Designing a minibinder against an ANTAR domain-containing protein

The target is an ANTAR domain-containing protein from Myxococcota.

Target sequence: MTRPRDTSPEAWAIVCEGIRRMTPAQRVDRAISLTILVHGAALAQIRKDHPDEDDRTHRLRLAARIIDPETMRAAFGWPHD

Starting binder: SERERELRSIFATFLRKVGNFQFLIWLYRLVKAVSPAMGNFIYEVAADHARDIGDEELARTIEAMHRVAKAQQ

Folding the sequences together gives this model.
Amino acid sequence: MTRPRDTSPEAWAIVCEGIRRMTPAQRVDRAISLTILVHGAALAQIRKDHPDEDDRTHRLRLAARIIDPETMRAAFGWPHD
Amino acid sequence: SERERELRSIFATFLRKVGNFQFLIWLYRLVKAVSPAMGNFIYEVAADHARDIGDEELARTIEAMHRVAKAQQ
């Protein structure tokens, strides 16, 4: 595991120690929390940019930033028309 | 298999906590980060899990994602 440049050696050691102590369930829970945080920020910006759209449309716009266009059309029917 | 059981446990936890859309985005990223063979296995297990919990729409969505992924391989 490579230490990020903006992280002190002391902070990096604390992070590494925490990771080594995590159970598989805790690792999954940490991944879920990070996903919620990152997607929540992007979704908030989308809501700001498209205030008249419903929640489902905002979620599709988020997905389209990540998932390739062919998959978006085949799996989600997005974009419409 | 042991790996399949572990994956199903992870999928159940993810779906419970974040719902279908965030799960599908996460699943897509997971599959893109591994070998095509592992990605195919992951999609198969995820679709089977979705059907086993009775969410046919989720299963069909995962299967559509998988079909595109196979065509792009």

All structures and effects of substitutions described here are computed predictions, not measurements.

1. The first variant carries K17H, I25W and V68D. In the starting binder, Lys17 forms a salt bridge with target Asp29 and touches Ile32; binder Ile25 sits among target His39, Leu62, Ala63 and Ile66; binder Val68 meets target Glu70 and Thr71. The substitutions are predicted to impair binding severely, so the starting design remains the current lead. No reliable complex emerges. Tryptophan may be too bulky, histidine may lose the salt bridge, and aspartate may repel Glu70.

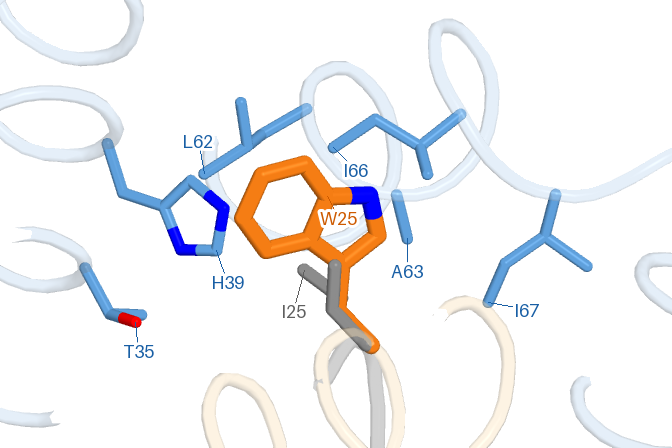
I25W overlaid on the starting pose near target His39, Leu62, Ala63 and Ile66, with the old side chain gray, the new one orange and target residues blue. Throughout, dashed lines are the polar contacts of just the one model drawn; the text counts only contacts that most of the models share.

2. F14L, K17G and M65G alter side chains touching target Ile32, Asp29 and Thr71. Predicted binding is greatly impaired, and the binder's placement becomes uncertain. The glycines probably both remove contacts and loosen their helices.

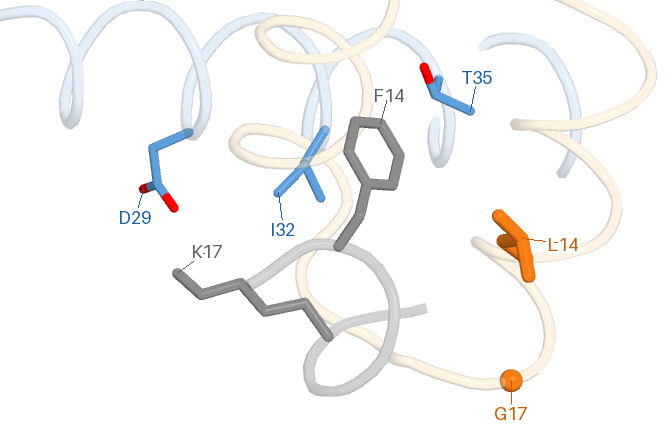
F14L and K17G overlaid on the starting pose beside target Asp29, Ile32 and Thr35.

3. I10V shortens a contact with target Val28, while F21L and L24R change residues resting on target Phe76. Binder Phe21 also touches target Arg59 and Leu60. This set is predicted to impair binding sharply. Binder Val10 keeps its contact, but Leu21 no longer reaches target Leu60, and binder Arg24 puts a charged side chain against Phe76. Poorer hydrophobic packing is a likely cause.

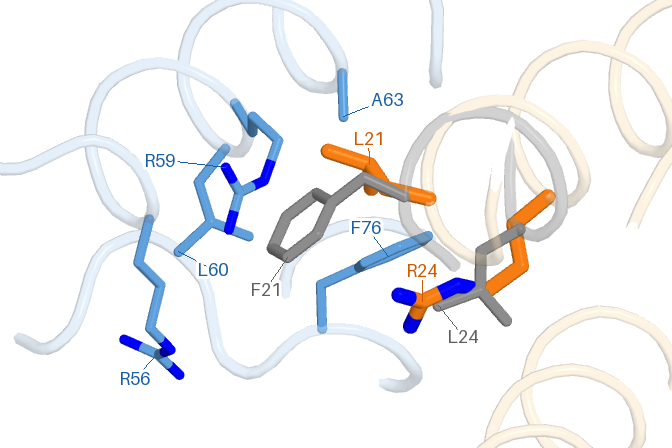
F21L and L24R beside target Arg59, Leu60 and Phe76.

4. F14G, R29M and V68T change the partners of target Ile32, Ile66 and the Glu70–Thr71 pair, respectively. The prediction is impaired binding. Methionine and threonine preserve their contacts, but glycine scarcely reaches Ile32, which loses binder Lys17 and gains binder Trp26. Removing the aromatic ring may be the main cost.

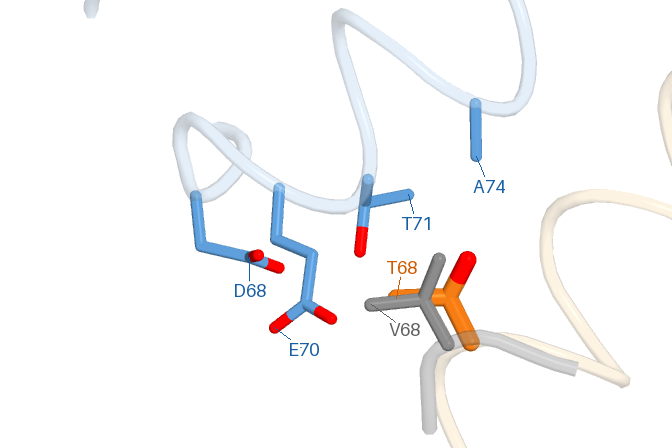
V68T beside target Glu70 and Thr71.

5. I25L, W26F and Y28H all lie in binder helix 2. Ile25 occupies the patch around target Ala63, binder Trp26 has no consistent partner, and binder Tyr28 lies against target Ile66 and Ile67 while hydrogen bonding to Asp68. Together they are predicted to impair binding. Leucine trades Ile66 for Ile67, and histidine loses the hydrogen bonds. A poorer fit at either position could be responsible.

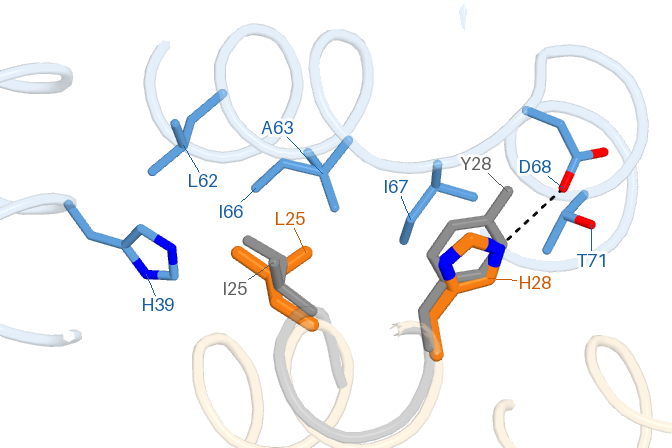
I25L and Y28H near target His39, Ile66, Ile67 and Asp68.

6. F21L and A64G trim the ring touching target Arg59, Leu60 and Phe76, and the methyl group touching target Ala75. Modelled binding is impaired. Leucine again misses Leu60, glycine only grazes Ala75, and binder Gln22 loses its hydrogen bond to target His39. Both smaller residues probably leave packing gaps.

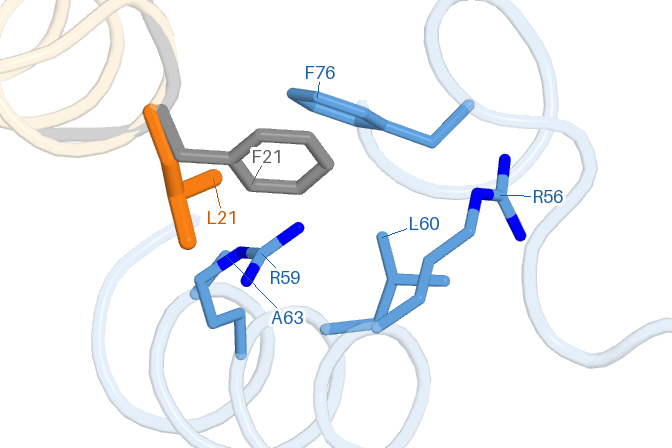
F21L among target Arg56, Arg59, Leu60 and Phe76.

7. F14Q and L24K replace the binder's contacts with target Ile32 and Phe76. The pair is predicted to impair binding heavily, leaving no dependable pose. An amide and a charged amine are likely poor partners for these nonpolar surfaces.

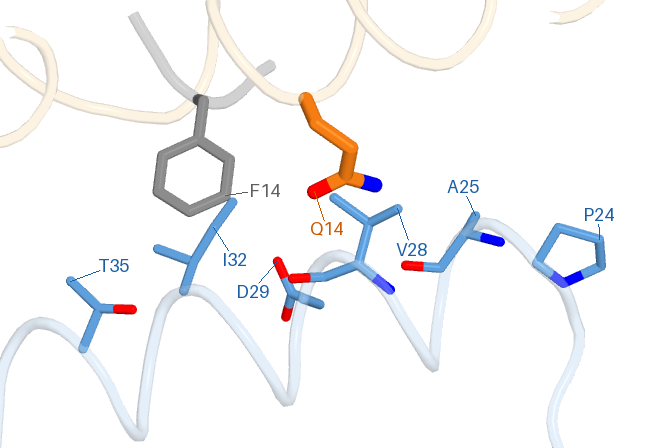
F14Q overlaid on the starting pose near target Val28 and Ile32.

8. Y28F removes the hydroxyl from the tyrosine bonded to target Asp68, while R29V and M65D change contacts with target Ile66 and Thr71. A large impairment of binding is predicted. Without a trustworthy complex the cause is unclear, though aspartate would be costly to bury, and both it and valine suit helices less well than the residues they replace.

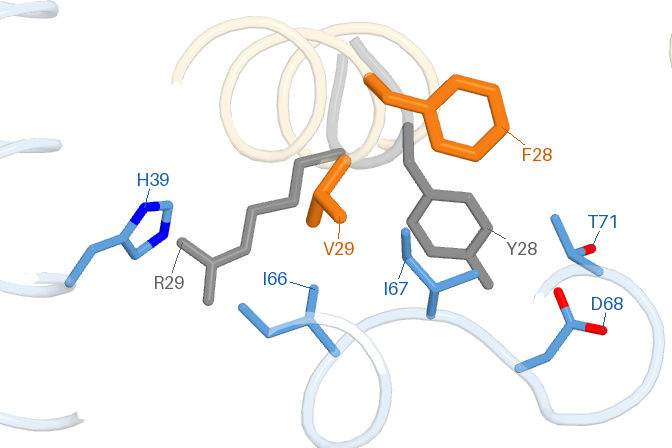
Y28F and R29V overlaid on the starting pose beside target Ile66, Ile67 and Asp68.

9. V34T changes a binder loop residue with no lasting target contact. It is predicted to improve binding, and this variant becomes the current lead. Thr34 also has no steady partner, although binder Phe21 now reaches target Arg56. The effect seems indirect, and local contacts do not explain it.

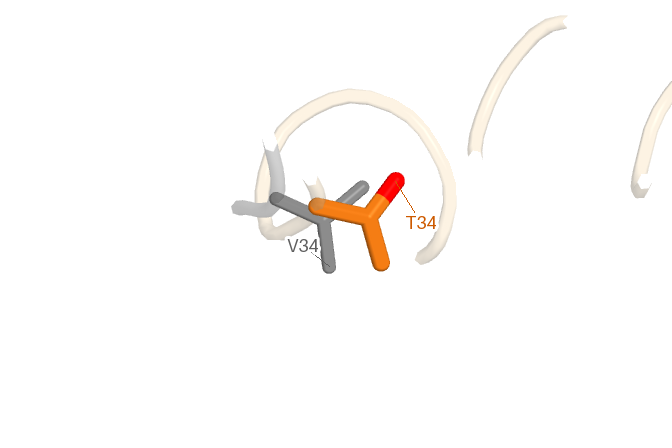
V34T, with no target residue close enough to draw.

10. G19D adds a side chain at a loop position lacking a steady partner, and V68T changes the contact with target Glu70 and Thr71. Predicted binding improves, so both join the current lead. Binder Asp19 forms a salt bridge with target Arg59 and threonine keeps valine's contacts, though binder Gln22 loses its hydrogen bond to target His39. The new charge pair is the likeliest benefit, but it is not tested alone.

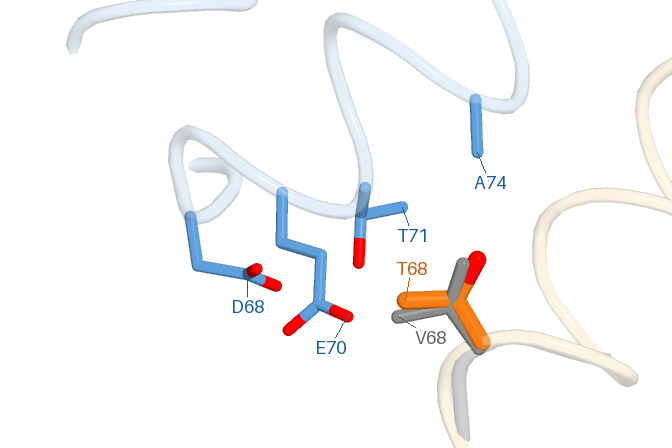
V68T near target Asp68, Glu70, Thr71 and Ala74.

11. F21V and Y28V replace the rings on the target's Leu60–Phe76 and Ile66–Ile67 patches, and Q72R replaces a glutamine hydrogen bonded to target Asp68 and Glu70. The variant is predicted to impair binding greatly. The valines retain only target Arg59 and Ile67, respectively. Binder Arg72 forms salt bridges with both acids, apparently too little to offset the lost packing.

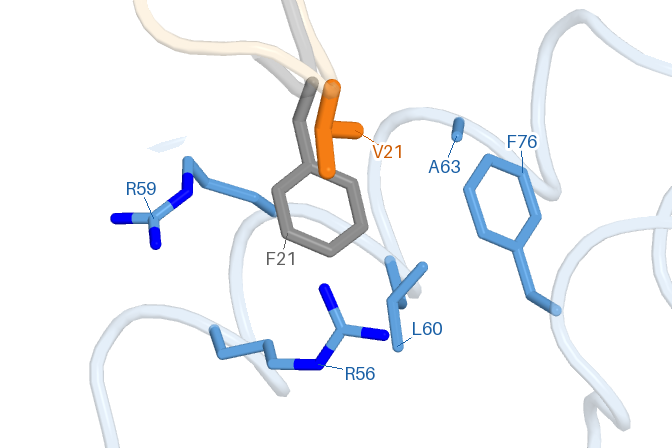
F21V among target Arg56, Arg59, Leu60 and Phe76.

12. I10V, Q22N and M65N shorten the side chains meeting target Val28, His39 and Thr71. Computed binding is severely impaired, and the binder cannot be placed with confidence. Shorter reach and asparagine's weak preference for helices may both contribute.

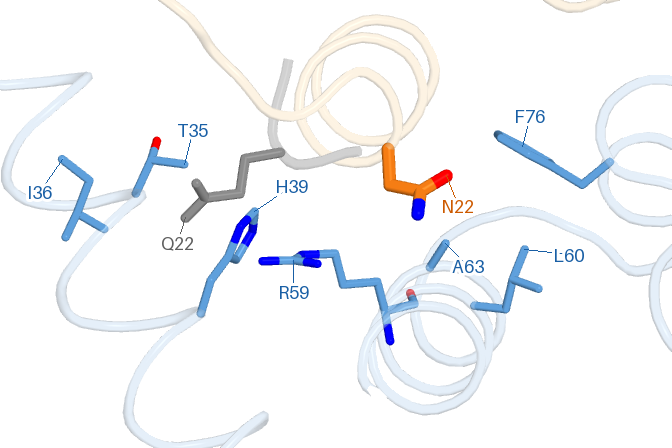
Q22N overlaid on the current lead's pose near target Ile36 and His39.

13. V18G removes a loop side chain touching target Ile36; Y28F and Q72N alter the residues hydrogen bonded to target Asp68. The combination is predicted to improve binding and is carried forward. The Asp68 bonds disappear, but phenylalanine stays on target Ile66 and Ile67, and asparagine bonds to target Glu70. Binder Phe14 gains target Thr35 and Ile36, and binder Thr13 gains target Ile32. Glycine, now barely in contact, may let helix 1 settle closer, though no substitution can be credited alone.

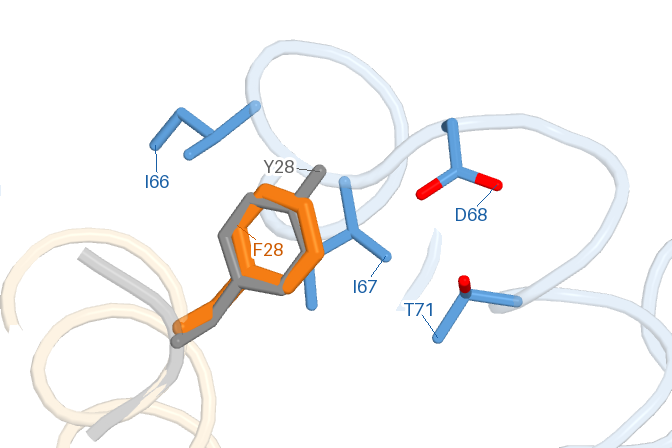
Y28F beside target Ile66, Ile67 and Asp68.

14. I10Y enlarges the side chain against target Val28. Binding is predicted to be essentially unchanged, and the current lead stays. Tyrosine keeps the same partner, while binder Lys17 loses target Ile32. The extra bulk seems tolerated but unused.

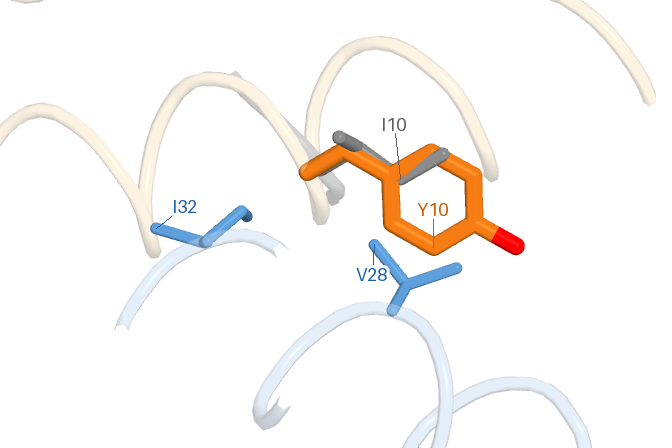
I10Y beside target Val28 and Ile32.

15. I10S shrinks that same contact, and T68Y enlarges the residue against target Glu70 and Thr71. These substitutions are predicted to impair binding. Serine hardly meets target Val28. Tyrosine adds target Ala74, but binder Lys17, Thr61 and Asn72 lose contacts with target Ile32, Ala75 and Glu70, respectively. Lost nonpolar packing, crowding along helix 4, or both could explain this.

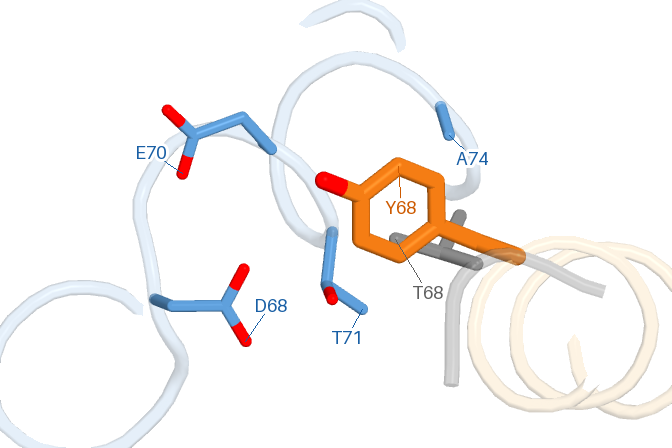
T68Y beside target Glu70, Thr71 and Ala74.

16. D19A removes the salt bridge to target Arg59, W26R replaces a ring that now touches target Thr35, and A64G removes the methyl against target Ala75. Predicted binding is strongly impaired, with no well-defined complex. Placing arginine at the interface while deleting an acid may worsen the charge match, and glycine may weaken helix 4.

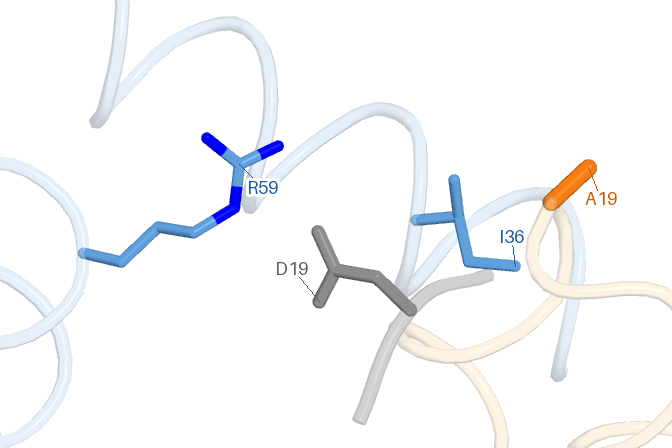
D19A overlaid on the current lead's pose near target Ile36 and Arg59.

The best design is variant 13, which carries V18G, G19D, Y28F, V34T, V68T and Q72N and is predicted to bind far better than the starting binder.

Final sequence: SERERELRSIFATFLRKGDNFQFLIWLFRLVKATSPAMGNFIYEVAADHARDIGDEELARTIEAMHRTAKANQ

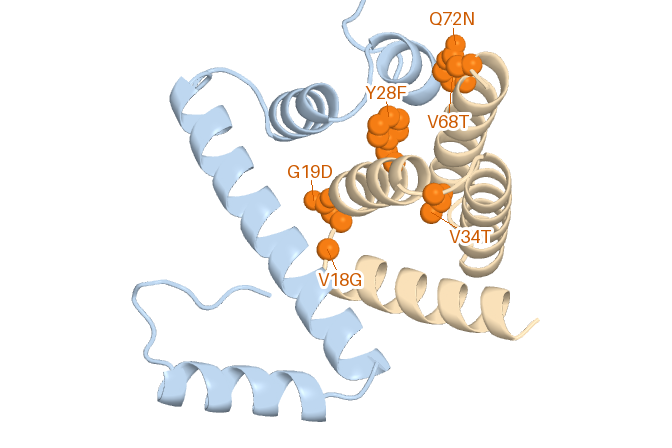
The final complex, with the target pale blue, the binder pale orange and side chains that differ from the start as orange spheres.

The predictions favor a hydrophobic center on binder helix 2. That means an aromatic ring at position 21 against target Arg56, Arg59, Leu60 and Phe76; leucine at 24 against target Phe76; isoleucine at 25 among target His39, Leu62, Ala63 and Ile66; and phenylalanine or tyrosine at 28 over target Ile66 and Ile67. Hydrogen bonds to target Asp68 appear dispensable.

On helix 1, they favor a sizeable side chain at 10 for target Val28, phenylalanine at 14 for target Ile32, and lysine at 17 for target Asp29. The following loop does well with glycine at 18 and an aspartate at 19 facing target Arg59. On helix 4, binder Thr61, Ala64, Met65 and a compact Thr68 cover the target from Glu70 to Phe76.

The predictions disfavor shrinking the aromatic contacts, placing charges at binder positions 24 or 65, and putting glycine into the contacting helices. Because most substitutions come in groups, these preferences for individual positions remain inferences.